# Maturing an Antibody Fv Against an Alphaproteobacterial AHSA1-Like Domain

The target was the Activator of Hsp90 ATPase homologue 1/2-like C-terminal domain-containing protein from Alphaproteobacteria: MSDLQLKRVFPVSPEKLFAWVTTPDKLLKWWGPEGVHIPEHNLNLSRTGPWYSIMQNRDGQRFHVSGQVTHVDGPISVGFTWAWHDEVGTRGAESHVTFTIAATEDGAMLLIDHRDLDGSDTAARHEQGWTSTLRKLEAQLAELT

The starting template was an antibody Fv, with VH and VL each numbered sequentially from its first residue: VH: EVQLVESGGGLIQPGGSLRLSCAASGLTLENKFLHWVRQAPGKGLEWVSVLMVLGFTNYADSVKGRFTISRNNSKNTLYLQMNSLRAEDTAIYYCARLGRYGFGSWGQGTLVTVSS VL: DIQMTQSPSSVSASVGDRVTITCRASQGISNRLAWYQQKPGKAPQLLIYAASKLQSGVPPRFSGSGSGTDFTLTITSLQPEDFASYYCQQSWIVDRLTFGGGTKVEIK

Every structure and every outcome described here was computed by a model; none was measured in an experiment.

## VL G28S, S30A and I93L

The mutant carrying the VL substitutions G28S, S30A and I93L was predicted to lose a great deal of affinity for the target, so the template was kept. In the template, Ser30 of CDR-L1 hydrogen-bonded to the target's Glu138 and packed against it. Gly28, in the same loop, made only slight contact with the target's Arg135, and Ile93 of CDR-L3 only grazed Arg8. The model gave no reliable pose for the mutant, so its new contacts could not be read. Alanine has no hydroxyl, so S30A probably cost the bond to Glu138, but the three substitutions were never separated.

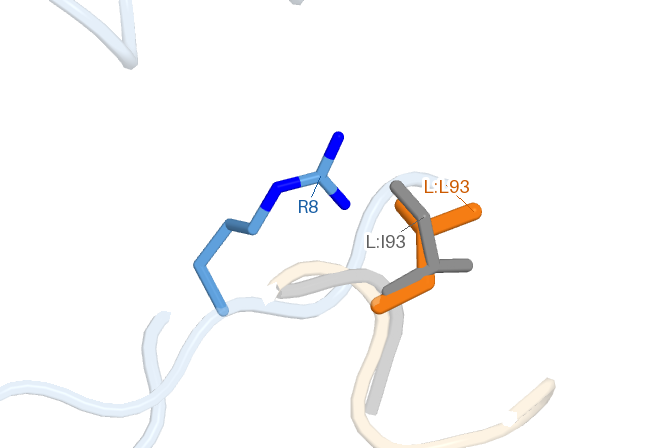
VL I93L near the target's Arg8, with the old side chain in gray, the new one in orange and the target in blue. In every panel, a dashed line is a polar contact in that particular model; only those that persist from model to model count as bonds in the text.

## VH G99W and Y101F

Upon the VH substitutions G99W and Y101F, the complex with the target was predicted to form more readily, and both were carried into the template. The two residues sit close together in CDR-H3. Gly99 had only brushed the target's Asp106, while Trp99 packed against Glu105. Tyr101 had made light contact with the target's Val9, Phe10 and Pro11; Phe101 packed firmly on Val9 and Asp106. Trp92 of VL also gained packing on Phe10. A likely reason is that the pair put more aromatic surface against the target, although the prediction does not show how much each substitution contributed.

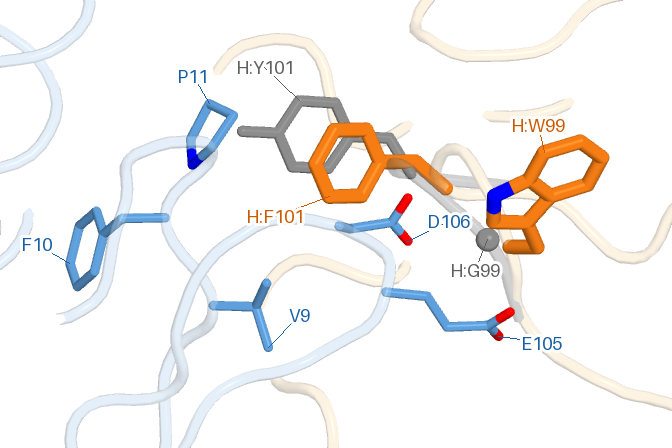
VH Y101F and G99W beside the target's Val9, Phe10, Pro11, Glu105 and Asp106.

## VL Q55H

Following the single VL substitution Q55H, the binder–target complex showed improved predicted binding, and His55 joined the template. The contacts do not explain this result. Residue 55 lies in CDR-L2, and neither the glutamine nor the histidine held a steady contact with the target. Because the substitution was made alone, the predicted gain does belong to it, but its cause remains open.

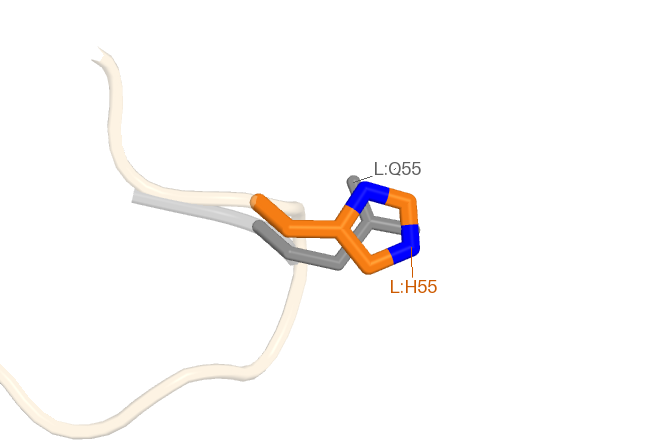
VL Q55H, with no target residue close enough to be drawn.

## VH F101G and VL G28R

The mutant combining VH F101G with VL G28R was expected to bind the target far less tightly than the template, which therefore stayed as it was. Phe101 had packed on the target's Val9 and Asp106; Gly101, with no side chain, only brushed Asp106. The packing of VL Trp92 on the target's Phe10 disappeared as well. Arg28 formed a salt bridge with the target's Glu34 but also lay near Arg135, which carries the same charge. VH Lys32 gained a salt bridge with the target's Glu105. These new charged contacts evidently did not make up for the losses in the model, and the missing aromatic ring is a plausible cause, though the two substitutions were tested only together.

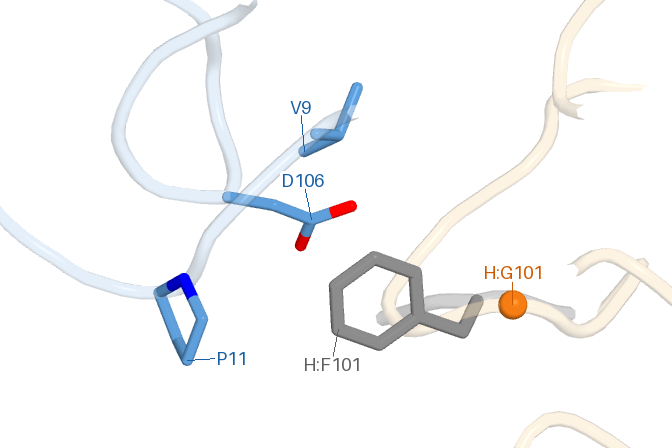
VH F101G near the target's Val9, Pro11 and Asp106.

## VH R97N and R100Y, with VL D95E

The mutant with VH R97N and R100Y and VL D95E was predicted to lose much of its affinity for the target, and the template was unchanged. All three positions had made polar contacts. In CDR-H3, Arg97 formed a salt bridge with the target's Glu105, and the backbone of Arg100 hydrogen-bonded to Asp106. In CDR-L3, Asp95 paired with the target's Lys7. No dependable pose was obtained for the mutant. Asparagine is uncharged and cannot form the salt bridge that Arg97 made, which may account for part of the loss. Glutamate keeps the negative charge of aspartate but is longer, and its own effect cannot be told from this mutant.

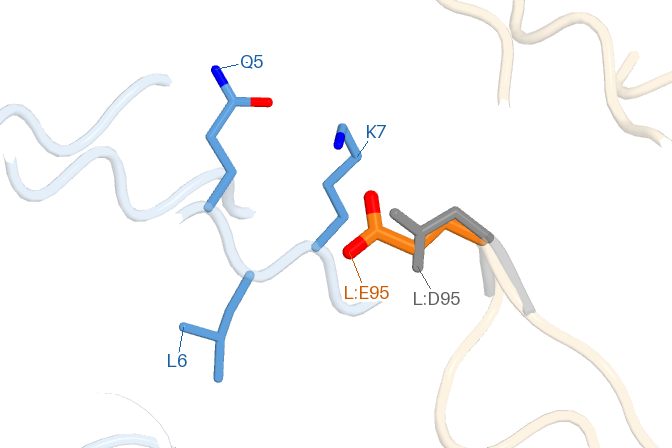
VL D95E near the target's Gln5, Leu6 and Lys7, overlaid on the template's pose.

## VH F33Y and R100H, with VL R32Y

Upon VH F33Y and R100H together with VL R32Y, the complex was predicted to form much less readily, so none of the three was kept. Phe33 of CDR-H1 had packed on the target's Val9, Thr104 and Met109. Arg32 of CDR-L1 had done two jobs: its side chain hydrogen-bonded to the backbone of the target's Val9 and formed a salt bridge with Glu138. Arg100 again contributed its backbone bond to Asp106. The model did not settle on a trustworthy pose for the mutant. Tyrosine lacks arginine's positive charge, so the pairing with Glu138 was probably lost, but the share of each substitution is unknown.

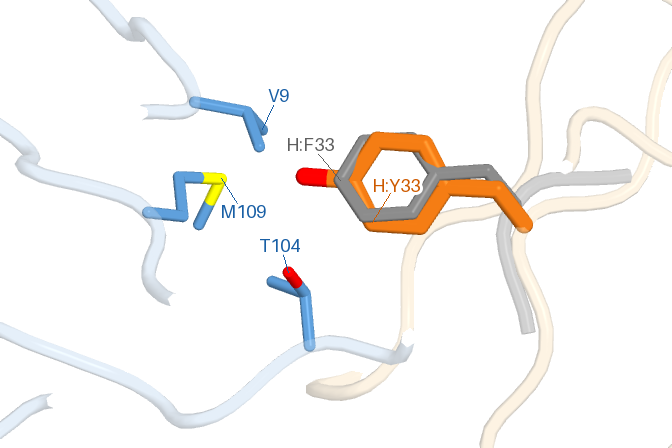
VH F33Y near the target's Val9, Thr104 and Met109, overlaid on the template's pose.

## VH F33T and V53L, with VL D95F

Following VH F33T and V53L and VL D95F, the binder–target complex showed severely impaired predicted binding, and the template was retained. Phe33 and Val53, from CDR-H1 and CDR-H2, had both packed on the target's Thr104 and Met109, with Phe33 also reaching Val9. VL Asp95 had held its salt bridge with the target's Lys7. The mutant's pose was too uncertain to interpret. Threonine is smaller and more polar than phenylalanine, and phenylalanine at VL 95 has no charge to offer Lys7; either change could have hurt. The effect of the modest V53L change is hidden behind them.

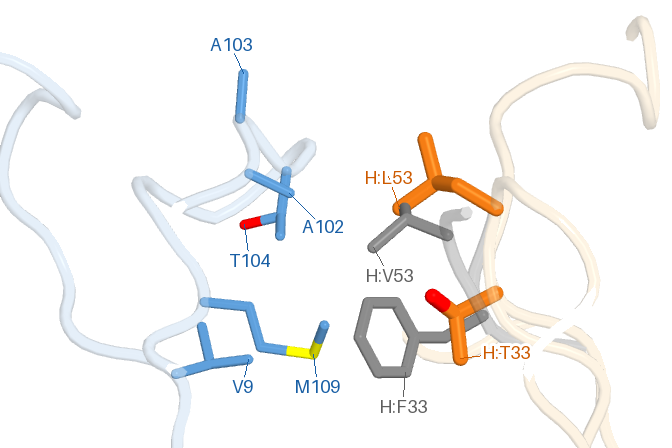
VH V53L and F33T near the target's Val9, Ala102, Ala103, Thr104 and Met109, overlaid on the template's pose.

## VL R32L

The mutant with only VL R32L was expected to bind the target far less tightly than the template, which was left unaltered. Here the predicted loss can be assigned to one residue. Arg32 had bonded to the backbone of the target's Val9 and formed a salt bridge with Glu138. Leucine is uncharged and nonpolar, so its side chain can do neither, which is the likeliest reason for the drop. The mutant's own pose was not reliable enough to show what replaced those contacts.

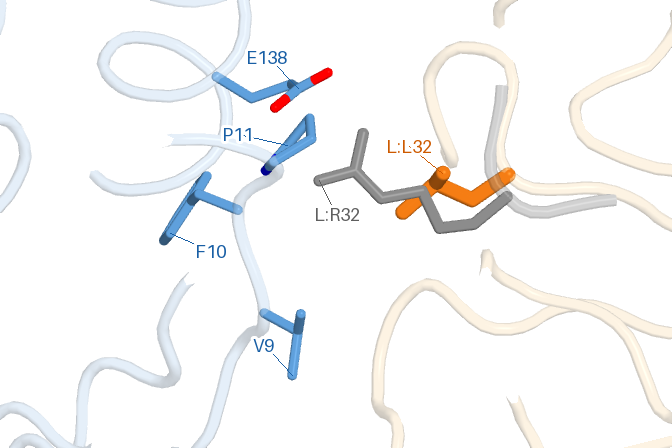
VL R32L near the target's Val9, Phe10, Pro11 and Glu138, overlaid on the template's pose.

## VH F33Q, F56Q and R97I

The mutant with VH F33Q, F56Q and R97I was predicted to lose a great deal of affinity for the target, and the template did not change. Phe33 had packed on the target's Val9, Thr104 and Met109, and Phe56 of CDR-H2 on Lys7 and Leu111. Arg97 had formed its salt bridge with Glu105. The model again offered no pose worth reading. Two aromatic rings had given way to polar amides and a charged side chain to a greasy one, so a loss of both packing and charge pairing is a fair inference, without a way to rank the three.

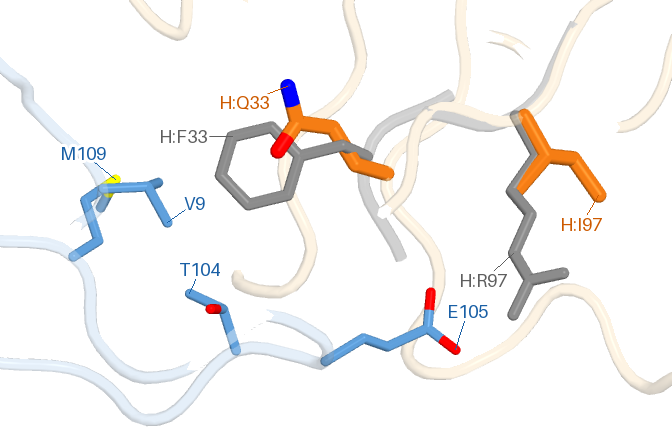
VH F33Q and R97I near the target's Val9, Thr104, Glu105 and Met109, overlaid on the template's pose.

## VH F103L, with VL I93V and V94P

Upon VH F103L and VL I93V and V94P, the complex was predicted to form more readily, and all three substitutions entered the template. The visible change was at VL position 94 in CDR-L3. Val94 had packed on the target's Lys7 and Val9; Pro94 packed on both and on Arg8 too. Residue 93 only grazed Arg8 before and after, and residue 103 of CDR-H3 had no steady target contact in either form. The broader packing of Pro94 may have helped, but the other two substitutions cannot be ruled out as contributors.

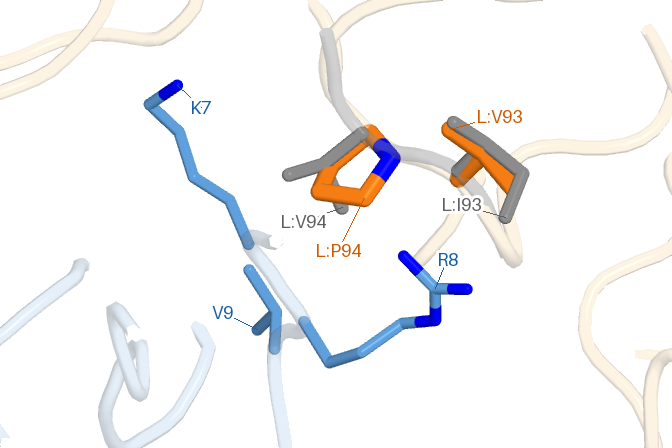
VL V94P and I93V near the target's Lys7, Arg8 and Val9.

## VH W99D and F101W

Following VH W99D and F101W, the binder–target complex showed severely impaired predicted binding, so the template stood. Trp99 had packed on the target's Glu105, and Phe101 on Val9 and Pro11. In the mutant, neither Asp99 nor Trp101 kept a steady target contact. The whole pose shifted, and VH Val53 lost its packing on Thr104 and VL Trp92 its packing on Phe10. Aspartate carries the same negative charge as the neighboring Glu105, which may have driven them apart. Trp101 shows that an aromatic ring alone did not secure this position, at least alongside Asp99.

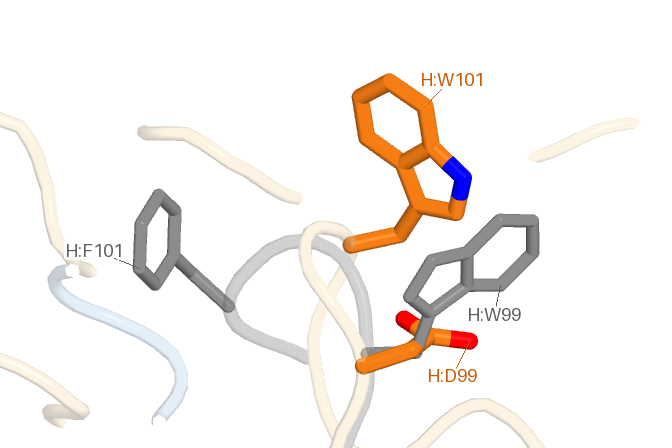
VH F101W and W99D, with the old binder laid onto the new pose and no target residue close enough to be drawn.

## VH F56P

The mutant with the lone VH substitution F56P was expected to bind the target far less tightly than the template, which was kept. Phe56 had packed on the target's Lys7 and Leu111. Pro56 packed on Gln5 instead, and its backbone hydrogen-bonded to Lys7. Nearby, Val53 lost its packing on both Thr104 and Met109. Proline is smaller than phenylalanine and has no aromatic ring, so the new contacts probably failed to replace the lost hydrophobic packing.

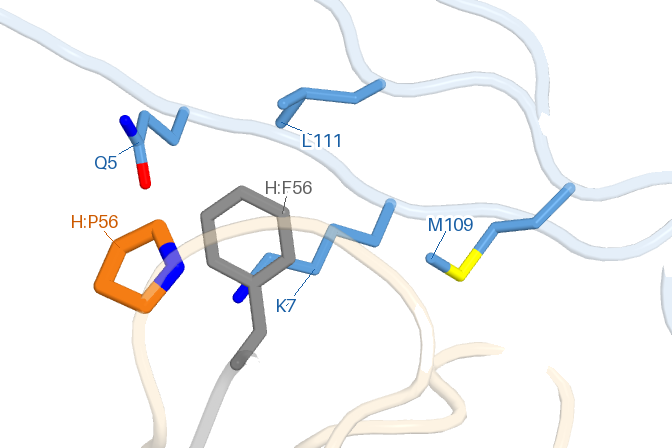
VH F56P near the target's Gln5, Lys7, Met109 and Leu111.

## VH F101S, with VL V93I and P94T

The mutant with VH F101S and VL V93I and P94T was predicted to lose much of its affinity for the target, leaving the template in place. Phe101 had packed on the target's Val9 and Pro11, while Ser101 held no steady contact. Pro94 had packed on Lys7, Arg8 and Val9; Thr94 touched the same three only lightly. Residue 93 grazed Arg8 in both forms, and VL Trp92 lost its packing on Phe10. Small, polar serine is a poor substitute for an aromatic ring against Val9 and Pro11, a likely part of the loss, though P94T may have added to it.

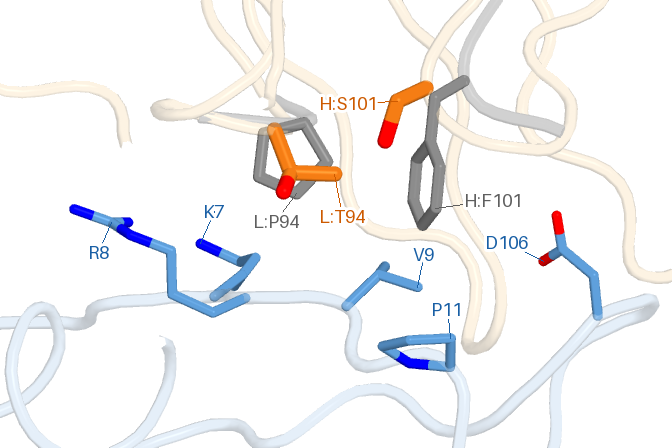
VL P94T and VH F101S near the target's Lys7, Arg8, Val9, Pro11 and Asp106.

## VH F33V and F56Y, with VL W92T

Upon VH F33V and F56Y and VL W92T, the complex was predicted to form much less readily, and the template was not replaced. Trp92 had covered a broad patch of the target: Arg8, Phe10, Leu134, Arg135 and Glu138. Thr92 only touched Val9. Val33 kept packing on Thr104 but lost Val9 and Met109. With the pose shifted, Tyr56 left Lys7 and Leu111 for Thr100, Ala102 and Met109, and Val53 gained packing and a backbone-to-backbone hydrogen bond with Ala103. The gains did not offset the losses in the model, perhaps because threonine is far smaller than tryptophan, but the substitutions were not tested singly.

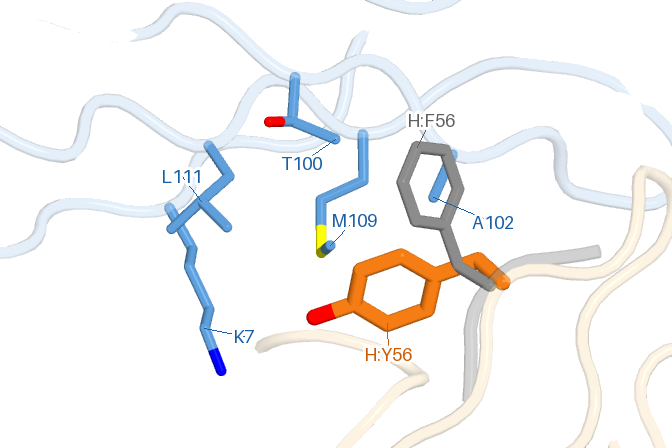
VH F56Y near the target's Lys7, Thr100, Ala102, Met109 and Leu111, with the old binder laid onto the new pose.

## The final design

The best design was the template carrying VH G99W, Y101F and F103L and VL Q55H, I93V and V94P. It was predicted to bind far better than the starting Fv: VH: EVQLVESGGGLIQPGGSLRLSCAASGLTLENKFLHWVRQAPGKGLEWVSVLMVLGFTNYADSVKGRFTISRNNSKNTLYLQMNSLRAEDTAIYYCARLWRFGLGSWGQGTLVTVSS VL: DIQMTQSPSSVSASVGDRVTITCRASQGISNRLAWYQQKPGKAPQLLIYAASKLHSGVPPRFSGSGSGTDFTLTITSLQPEDFASYYCQQSWVPDRLTFGGGTKVEIK

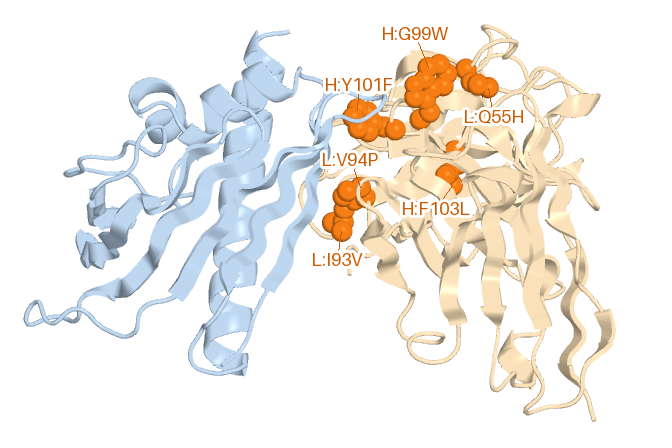
The whole final complex, with the target in pale blue, the binder in pale orange and the side chains that differ from the start as orange spheres.

## What this target wants from a binder

The predictions favored aromatic side chains where the binder meets the target's hydrophobic patches. Phenylalanine was preferred at VH 33, 56 and 101. F56P alone was costly; the evidence at 33 and 101 came from combinations. Trp99 of VH and Trp92 of VL appeared useful on the same limited evidence.

They also favored charge matching. VL Arg32 was the clearest case, facing Glu138 and the backbone of Val9, and losing it alone was costly. VH Arg97 opposite Glu105 and VL Asp95 opposite Lys7 looked worth keeping, though neither was tested singly. Proline at VL 94 appeared to suit the surface around Lys7, Arg8 and Val9, again with some doubt.

The predictions advised against small or polar replacements at the aromatic positions, and against uncharged ones at VL Arg32. VL His55 was a reminder that a residue without steady target contact can still shift a prediction for reasons the contacts do not reveal.